User: The target is an Asp23/Gls24 family envelope stress response protein from Candidatus Acetothermia bacterium, possibly one domain of it.
Target sequence: MAEARVEVQLPFGRLVLRPEVLAAIVGKTVDQIEGVKLWHPKGFMGVLGGESGVELDFPEPGVISVNVKIAVMYGYPVHEVAQGVQQAVREALEGFAGVRAKEVNVYVQEVFLPELELEGGEDAAE
Starting binder, the first template: SPKRLLFELEIPDGDNTFTLYLRYDKETGKLRILEPEVVNESVRKKARENREYLIPYVNEIVEIQQ

A model of the two together, with the target as the first chain:
């Protein structure tokens, strides 16, 4: 029974971070990177998916593996951005949660345009 | 929309371990300890007295989430 959680040891107990919090750390880390945002499934599936775009696996105690889907803004070098995302996510998880990141896999799902360049077109499918 | 985050706090007391929940409200910045109906007073007191040690960890996590 592998526990899908991370524990932060405190002098009086332990704070438990379950997968939804860990996924939120990943998603926020991605969203802080210029030219990148966490990818979300659209429509009905997005409503059901919770932390869409982030998949976590716990192969061993204290070890985490991450699959993260991102969108990259047009004009940014996709390969370099994806590597930066990988490193930032690894650092965030290992720095805050004290886990070892066995794998951090980054998948570029789409490229998007800056909002200012869309000039009010809200329903444009690309 | 996760405007509130739920954390679990496990506190050992003798041979037992008790779980309390922490709810953080991102809009107000307030952290509330949610105490189950069946929690001994020693565990409740430990959680309340040590709230200040919990705030830095929760705030770091919340800063990552925005």
């Amino acid at each position: 029974m592998a526990e899908a959680r991370v524990e932060v040891q405190l002098p009086f107990g332990r704070l438990v971070l379950r997968p939804e919090v860990l996924a939120a750390i990943v998603g926020k880390t991605v969203d802080q990177i210029e030219g990148v945002k966490l990818w979300h499934p659209k429509g009905f599936m997005g409503v059901l998916g919770g932390e869409s775009g982030v998949e976590l696996d716990f192969p061993e105690p204290g070890v985490i593996s991450v699959n993260v889907k991102i969108a990259v803004m047009y004009g940014y070098p996709v390969h370099e951005v994806a590597q930066g995302v990988q490193q930032a996510v690894r650092e965030a998880l290992e720095g805050f949660a004290g886990v070892r990141a066995k794998e951090v896999n980054v998948y570029v799902q789409e490229v998007f345009l800056p909002e200012l360049e869309l000039e009010g077109g809200e329903d444009a499918a690309e | 929309s996760p405007k509130r985050l739920l954390f679990e706090l496990e506190i050992p007391d003798g041979d037992n371990t008790f779980t309390l929940y922490l709810r953080y409200d991102k809009e107000t910045g307030k952290l509330r300890i949610l105490e189950p109906e069946v929690v001994n007073e020693s565990v409740r007191k430990k959680a309340r007295e040590n709230r200040e040690y919990l705030i830095p960890y929760v705030n770091e996590i919340v800063e990552i989430q925005q």
The structures and binding effects discussed here are all computed predictions; none has been measured. First variant: E10D/N50Q. In the template, the binder's Glu10, on its first strand, forms salt bridges with the target's Arg5 and Arg14, pairs backbone to backbone with Arg14, and lies near the target's Glu7. The binder's Asn50, on its helix, packs against the target's Phe12. What happens?

Advisor: Predicted affinity falls, so the template stays. The model gives no reliable pose for either new side chain. Aspartate keeps the negative charge but is shorter, so it may serve the two arginines less well. The mutations came together, so neither can be blamed alone.

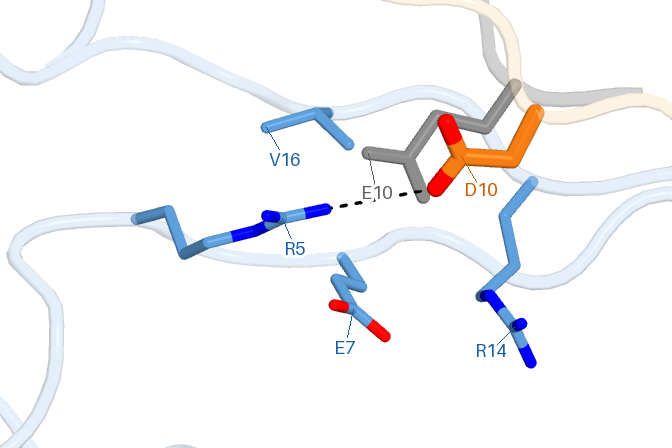
E10D, with the old side chain in gray, the new one in orange, and the target's Arg5, Glu7, Arg14 and Val16 in blue. Throughout, dashed lines are the polar contacts of just the one model drawn; the text counts only contacts that most of the models share.

User: Next, E8Q/L54M. The binder's Glu8 pairs through its backbone with the target's Val16, packs on it, and forms a salt bridge with the target's Arg18. The binder's Leu54, on the helix, rests on the target's Phe12. Does this pair help or hurt?

Advisor: It is predicted to diminish binding, and the template is unchanged. Where the new side chains settle is uncertain. Glutamine is about the size of glutamate but uncharged, so a weaker attraction to the target's Arg18 is a plausible cause. The share due to L54M is unknown.

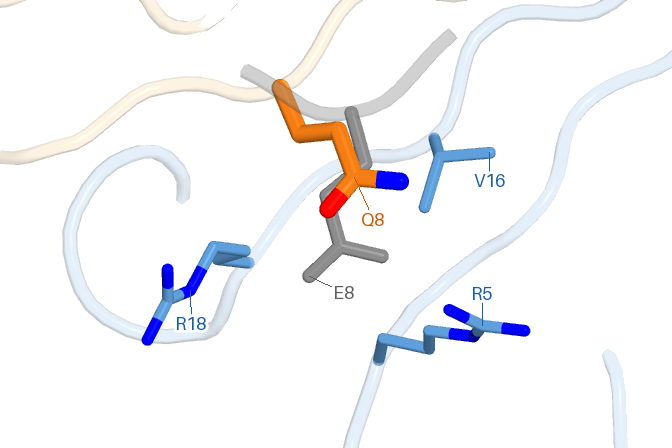
E8Q beside the target's Arg5, Val16 and Arg18.

User: Now N50V/E60V, two helix positions. Binder Asn50 packs on the target's Phe12, and binder Glu60 packs on the target's Phe96. Would valine suit them?

Advisor: The pair is computed to be strongly unfavorable, and the template is kept. Neither valine has a trustworthy modelled position. Both mutations replace a polar side chain with a greasy one, which may not suit these spots, though the variant can't say which matters more.

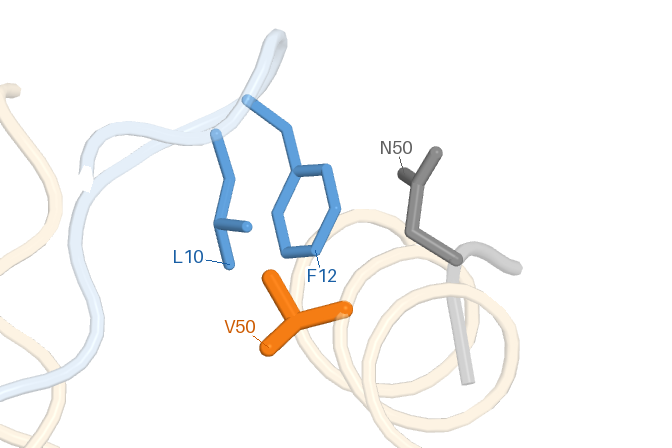
N50V laid onto the earlier design's pose, near the target's Leu10 and Phe12.

User: What about F7H/E60H? The binder's Phe7, on the first strand, packs on the target's Leu15, while binder Glu60 still sits against the target's Phe96.

Advisor: Predicted affinity falls here as well, and the template holds. The histidines can't be placed with confidence. Histidine is more polar than phenylalanine, so it is probably a poorer partner for the target's Leu15. E60H may contribute too.

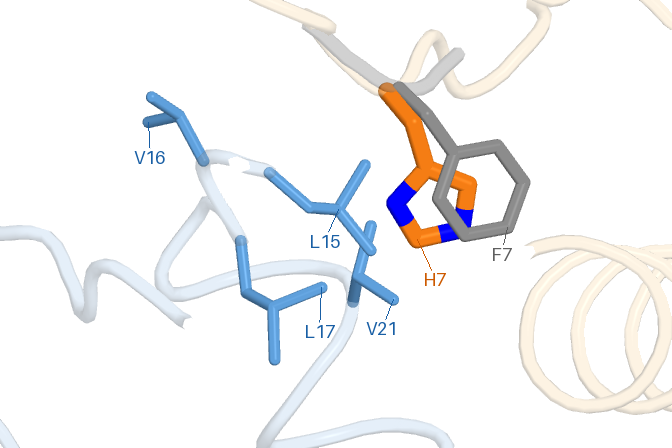
F7H facing the target's Leu15, Val16, Leu17 and Val21.

User: Consider E10Y/I11W. Binder Glu10 has its salt bridges to the target's Arg5 and Arg14; its neighbor Ile11 only grazes the target's Phe12 and Gly13. Do two large aromatics gain anything?

Advisor: No: the variant is predicted to diminish binding by a wide margin, so the template remains. Its new contacts are unresolved. Tyrosine has no negative charge to offer the two arginines, which may account for part of the loss; the effect of I11W can't be separated.

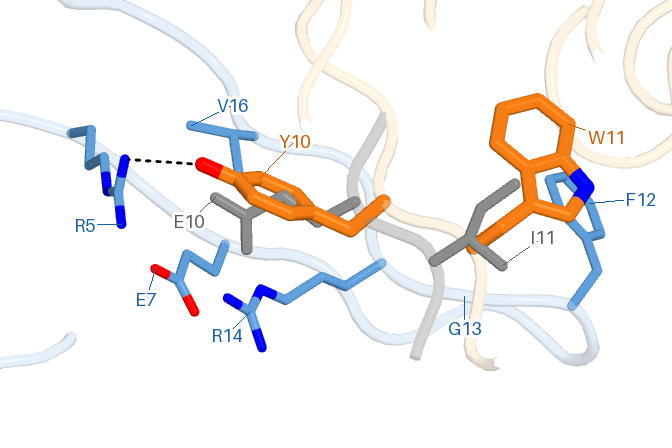
E10Y and I11W, with the target's Arg5, Glu7, Phe12, Gly13, Arg14 and Val16.

User: Then P12Q/E60N. The binder's Pro12, at the end of the first strand, makes only slight contact with the target's Phe12 and Gly13. Binder Glu60 packs on the target's Phe96.

Advisor: This combination is computed to be unfavorable, and the template carries on. The model doesn't settle either side chain. Asparagine is shorter than glutamate and may cover the target's Phe96 less well, but P12Q could equally be involved.

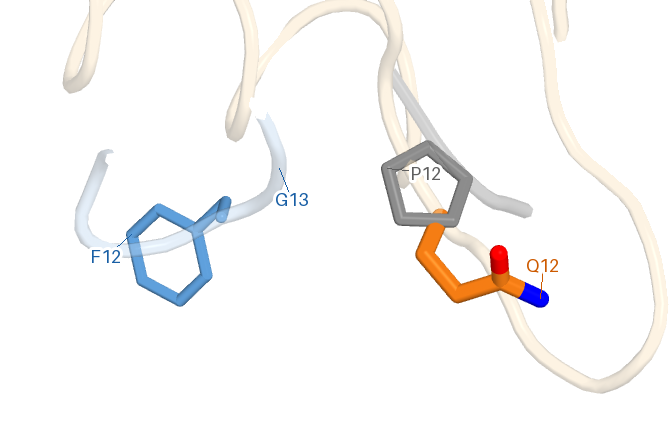
P12Q near the target's Phe12 and Gly13.

User: E8Y/E10Y changes both strand acids at once. Binder Glu8 bridges to the target's Arg18, and binder Glu10 to the target's Arg5 and Arg14. Can tyrosines stand in?

Advisor: Apparently not. Predicted affinity falls sharply, and the template is retained. No dependable pose shows what the tyrosines touch. The likely reason is charge: two acids facing three arginines are gone.

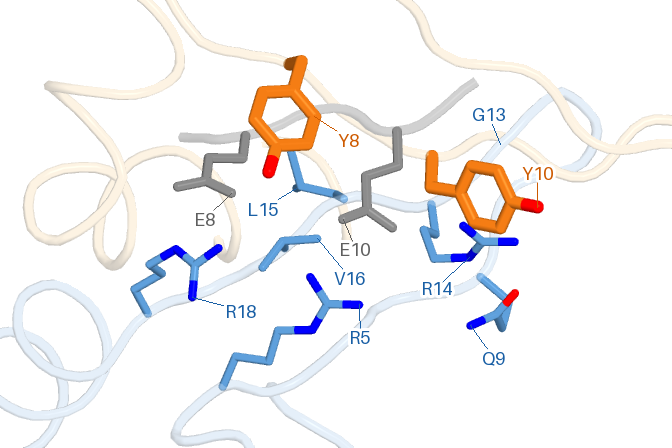
E8Y and E10Y laid onto the earlier design's pose, with the target's Arg5, Gln9, Gly13, Arg14, Leu15, Val16 and Arg18.

User: Now K26Q/Y53F. The binder's Lys26, in a loop, has no lasting contact with the target. The binder's Tyr53, on the helix, packs on the target's Phe12.

Advisor: This variant is predicted to boost binding, and it becomes the new template. Binder Phe53 now packs on the target's Leu10, Pro11 and Phe12, and binder Phe7 also reaches the target's Val21. In exchange, binder Glu60 loses the target's Phe96 and binder Ile64 loses the target's Lys28. Phenylalanine lacks tyrosine's polar hydroxyl, which may suit this greasy patch. Gln26 still has no steady contact, but its share of the gain is untested.

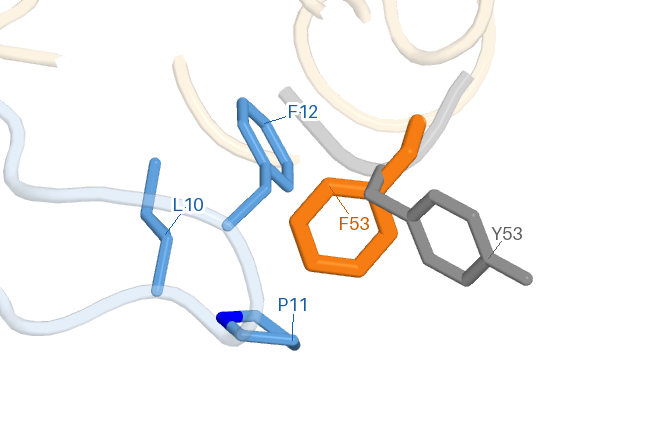
Y53F on the new pose, with the old binder overlaid, beside the target's Leu10, Pro11 and Phe12.

User: On that template, try N50Y/L54V. Both binder residues, Asn50 and Leu54, pack on the target's Phe12.

Advisor: The pair is computed to be very unfavorable, so the template with Phe53 stays. The new side chains have no clear modelled placement. One mutation adds much bulk and the other removes some, so the fit around the target's Phe12 may be upset.

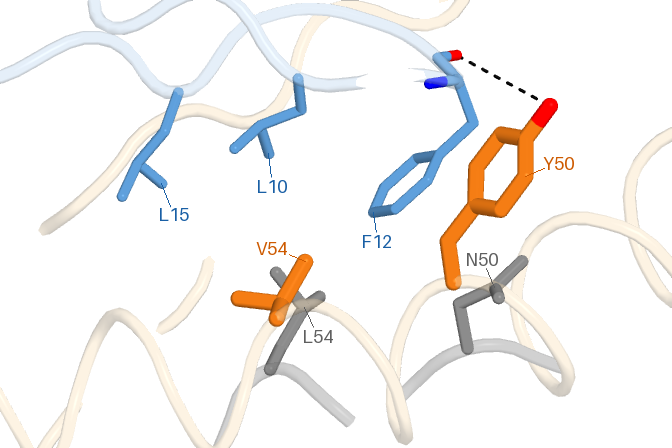
N50Y and L54V around the target's Leu10, Phe12 and Leu15.

User: And L6G/E8V? The binder's Leu6 packs on the target's Arg18, and its backbone hydrogen-bonds to the target's Glu20. Binder Glu8 pairs with the target's Val16 and bridges to Arg18.

Advisor: A large drop in predicted affinity follows, and the template is not replaced. The altered stretch isn't modelled reliably. Glycine has no side chain to pack and valine has no charge, so the target's Arg18 probably loses partners on both counts.

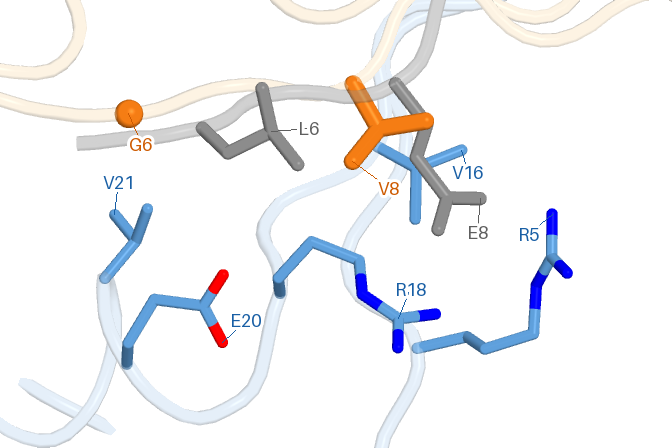
L6G and E8V near the target's Arg5, Val16, Arg18, Glu20 and Val21.

User: E10V/I11F puts greasy side chains at both positions. Binder Glu10 still bridges to the target's Arg5 and Arg14, and binder Ile11 lightly touches the target's Phe12 and Gly13.

Advisor: Binding is predicted to weaken greatly, leaving the template as it was. Neither replacement can be positioned with certainty. Valine can't answer the arginines' positive charge, a likely part of the cost, while the role of I11F stays open.

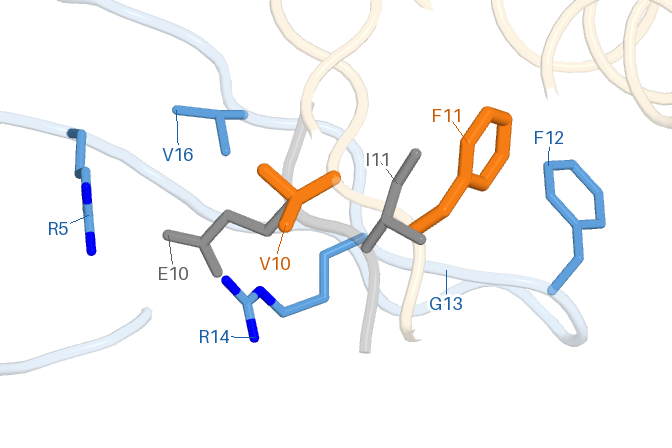
E10V and I11F, with the target's Arg5, Phe12, Gly13, Arg14 and Val16.

User: Moving to the second strand: Y21N/L22R. Binder Tyr21 is just within reach of the target's Arg18, and binder Leu22 just within reach of the target's Leu15.

Advisor: The variant is predicted to diminish binding; the template stands. Here the pose shifts. Both new residues lose steady contact, and the binder's Phe7, Leu9 and Phe53 give up packing on the target's Val21, Phe12 and Leu10 respectively. Binder Lys46 and Glu49 move onto the target's Phe12, and binder Asn50 onto Leu10. Trading greasy contacts for more polar ones may explain the loss.

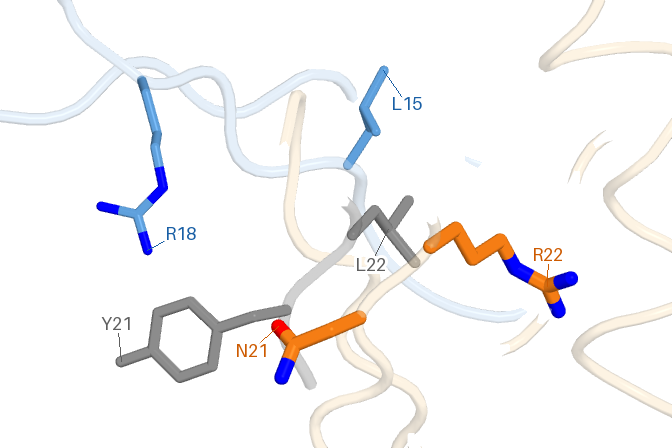
Y21N and L22R near the target's Leu15 and Arg18.

User: E10K/N50Q reverses a charge. Binder Glu10 faces the target's Arg5 and Arg14, and binder Asn50 packs on the target's Phe12.

Advisor: Predicted affinity falls steeply, and the template is kept. The model offers no firm pose. Lysine would set a positive charge near two arginines, so repulsion is a reasonable inference. N50Q also accompanied E10D, where the predicted loss was smaller, though that was on the earlier template.

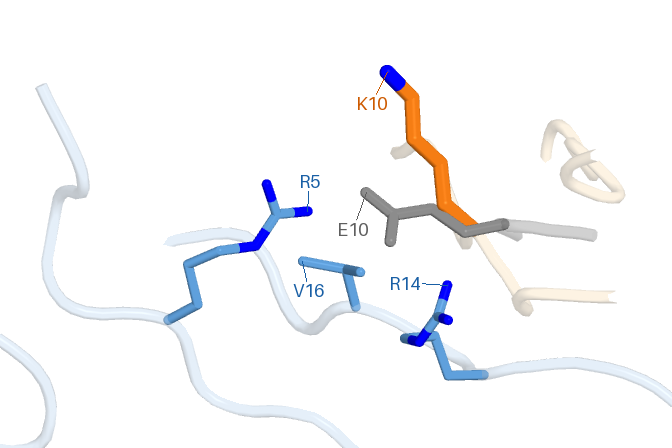
E10K laid onto the earlier design's pose, near the target's Arg5, Arg14 and Val16.

User: N40T/Y57L next. The binder's Asn40, in a loop, has no steady contact with the target. The binder's Tyr57, on the helix, packs on the target's Val8 and Leu10.

Advisor: This one is computed to be favorable and becomes the template. Yet binder Leu57 only brushes the target's Leu10 and Leu15, Thr40 touches nothing steadily, and binder Leu9 loses the target's Phe12. The one gain is a hydrogen bond from binder Gln26 to the target's Lys28. These contacts don't clearly explain the improvement.

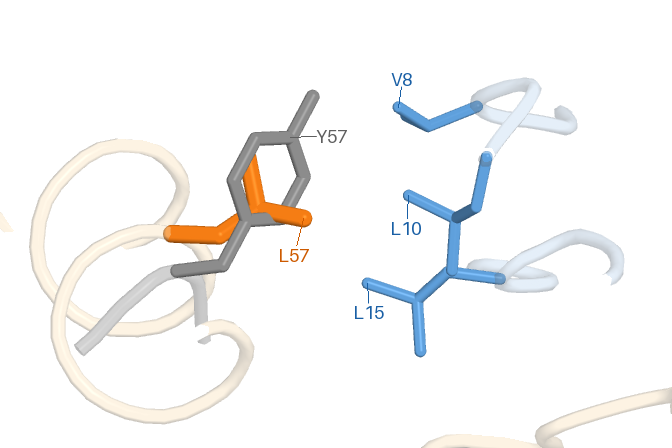
Y57L near the target's Val8, Leu10 and Leu15.

User: From there, E8D/E63N. Binder Glu8 pairs with the target's Val16 and bridges to Arg18. The binder's Glu63, late in the helix, has a salt bridge to the target's Lys28 and a backbone hydrogen bond to Gln32.

Advisor: Predicted affinity rises, and this variant is the new template. Binder Asp8 keeps the backbone pairing and the salt bridge, consistent with a need for negative charge there. Binder Asn63 keeps only faint contact with the target's Lys28 and Gln32, while binder Leu22 now packs on the target's Leu15. With contacts both lost and gained, the source of the improvement is unclear.

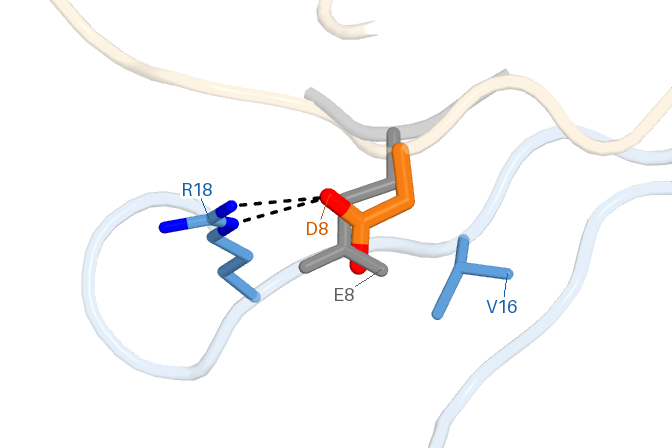
E8D beside the target's Val16 and Arg18.

User: Last, R4Q/N50G. Binder Arg4 comes only loosely near the target's Glu20, and binder Asn50 packs on the target's Phe12.

Advisor: The variant is computed to be unfavorable, so the template is unchanged. Binder Gly50 barely meets the target's Phe12, and Gln4 has no steady contact. Binder Leu6 loses its backbone hydrogen bond to the target's Glu20, and binder Ile61 its packing on Leu17. Binder Phe53 and Leu54 do gain packing on the target's Pro11 and Leu10. Glycine's missing side chain is a likely part of the cost.

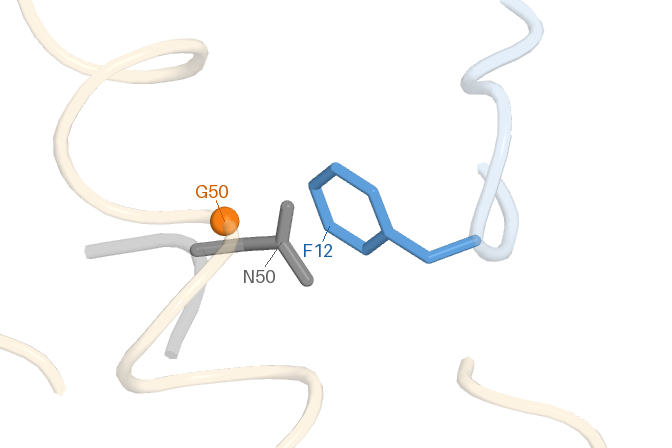
N50G beside the target's Phe12.

User: So which design finishes best, and what does this target want from a binder?

Advisor: The best is the E8D/E63N variant, which also carries K26Q, Y53F, N40T and Y57L. It is predicted to bind far better than the starting design.
Final binder: SPKRLLFDLEIPDGDNTFTLYLRYDQETGKLRILEPEVVTESVRKKARENREFLIPLVNEIVNIQQ

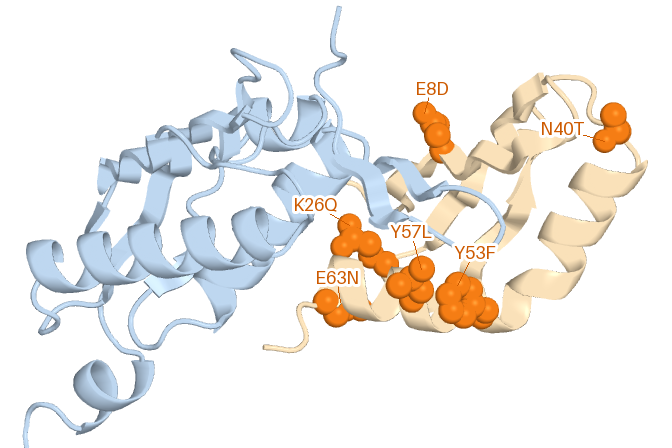
The whole final complex, with the target in pale blue, the binder in pale orange, and the side chains that differ from the start as orange spheres.

The predictions favor a first strand that alternates greasy and acidic side chains. Binder Leu5 and Phe7 pack on the target's hydrophobic residues, including Val21, while Asp8 and Glu10 answer its arginines. Position 8 needs a negative charge: aspartate is accepted, whereas every variant with a neutral residue there falls. Position 10 seems to need both the charge and the length of glutamate, since variants with aspartate, tyrosine, valine or lysine all lose predicted affinity.

On the helix, Phe53 and Leu54 offer greasy surface to the target's Phe12, and Ile61 does so to Leu17 and Phe96. Asn50 is best left alone: variants with glutamine, valine, tyrosine or glycine there all fall. On the second strand, Leu22 packs on the target's Leu15 and Tyr21 on Arg18, and the one variant that made both more polar is predicted to be worse.

What to avoid, then, is removing or reversing the acids that face the arginines, putting polar groups against the greasy patch, and changing the bulk at position 50. Every variant paired two mutations, so these are leanings, not isolated effects.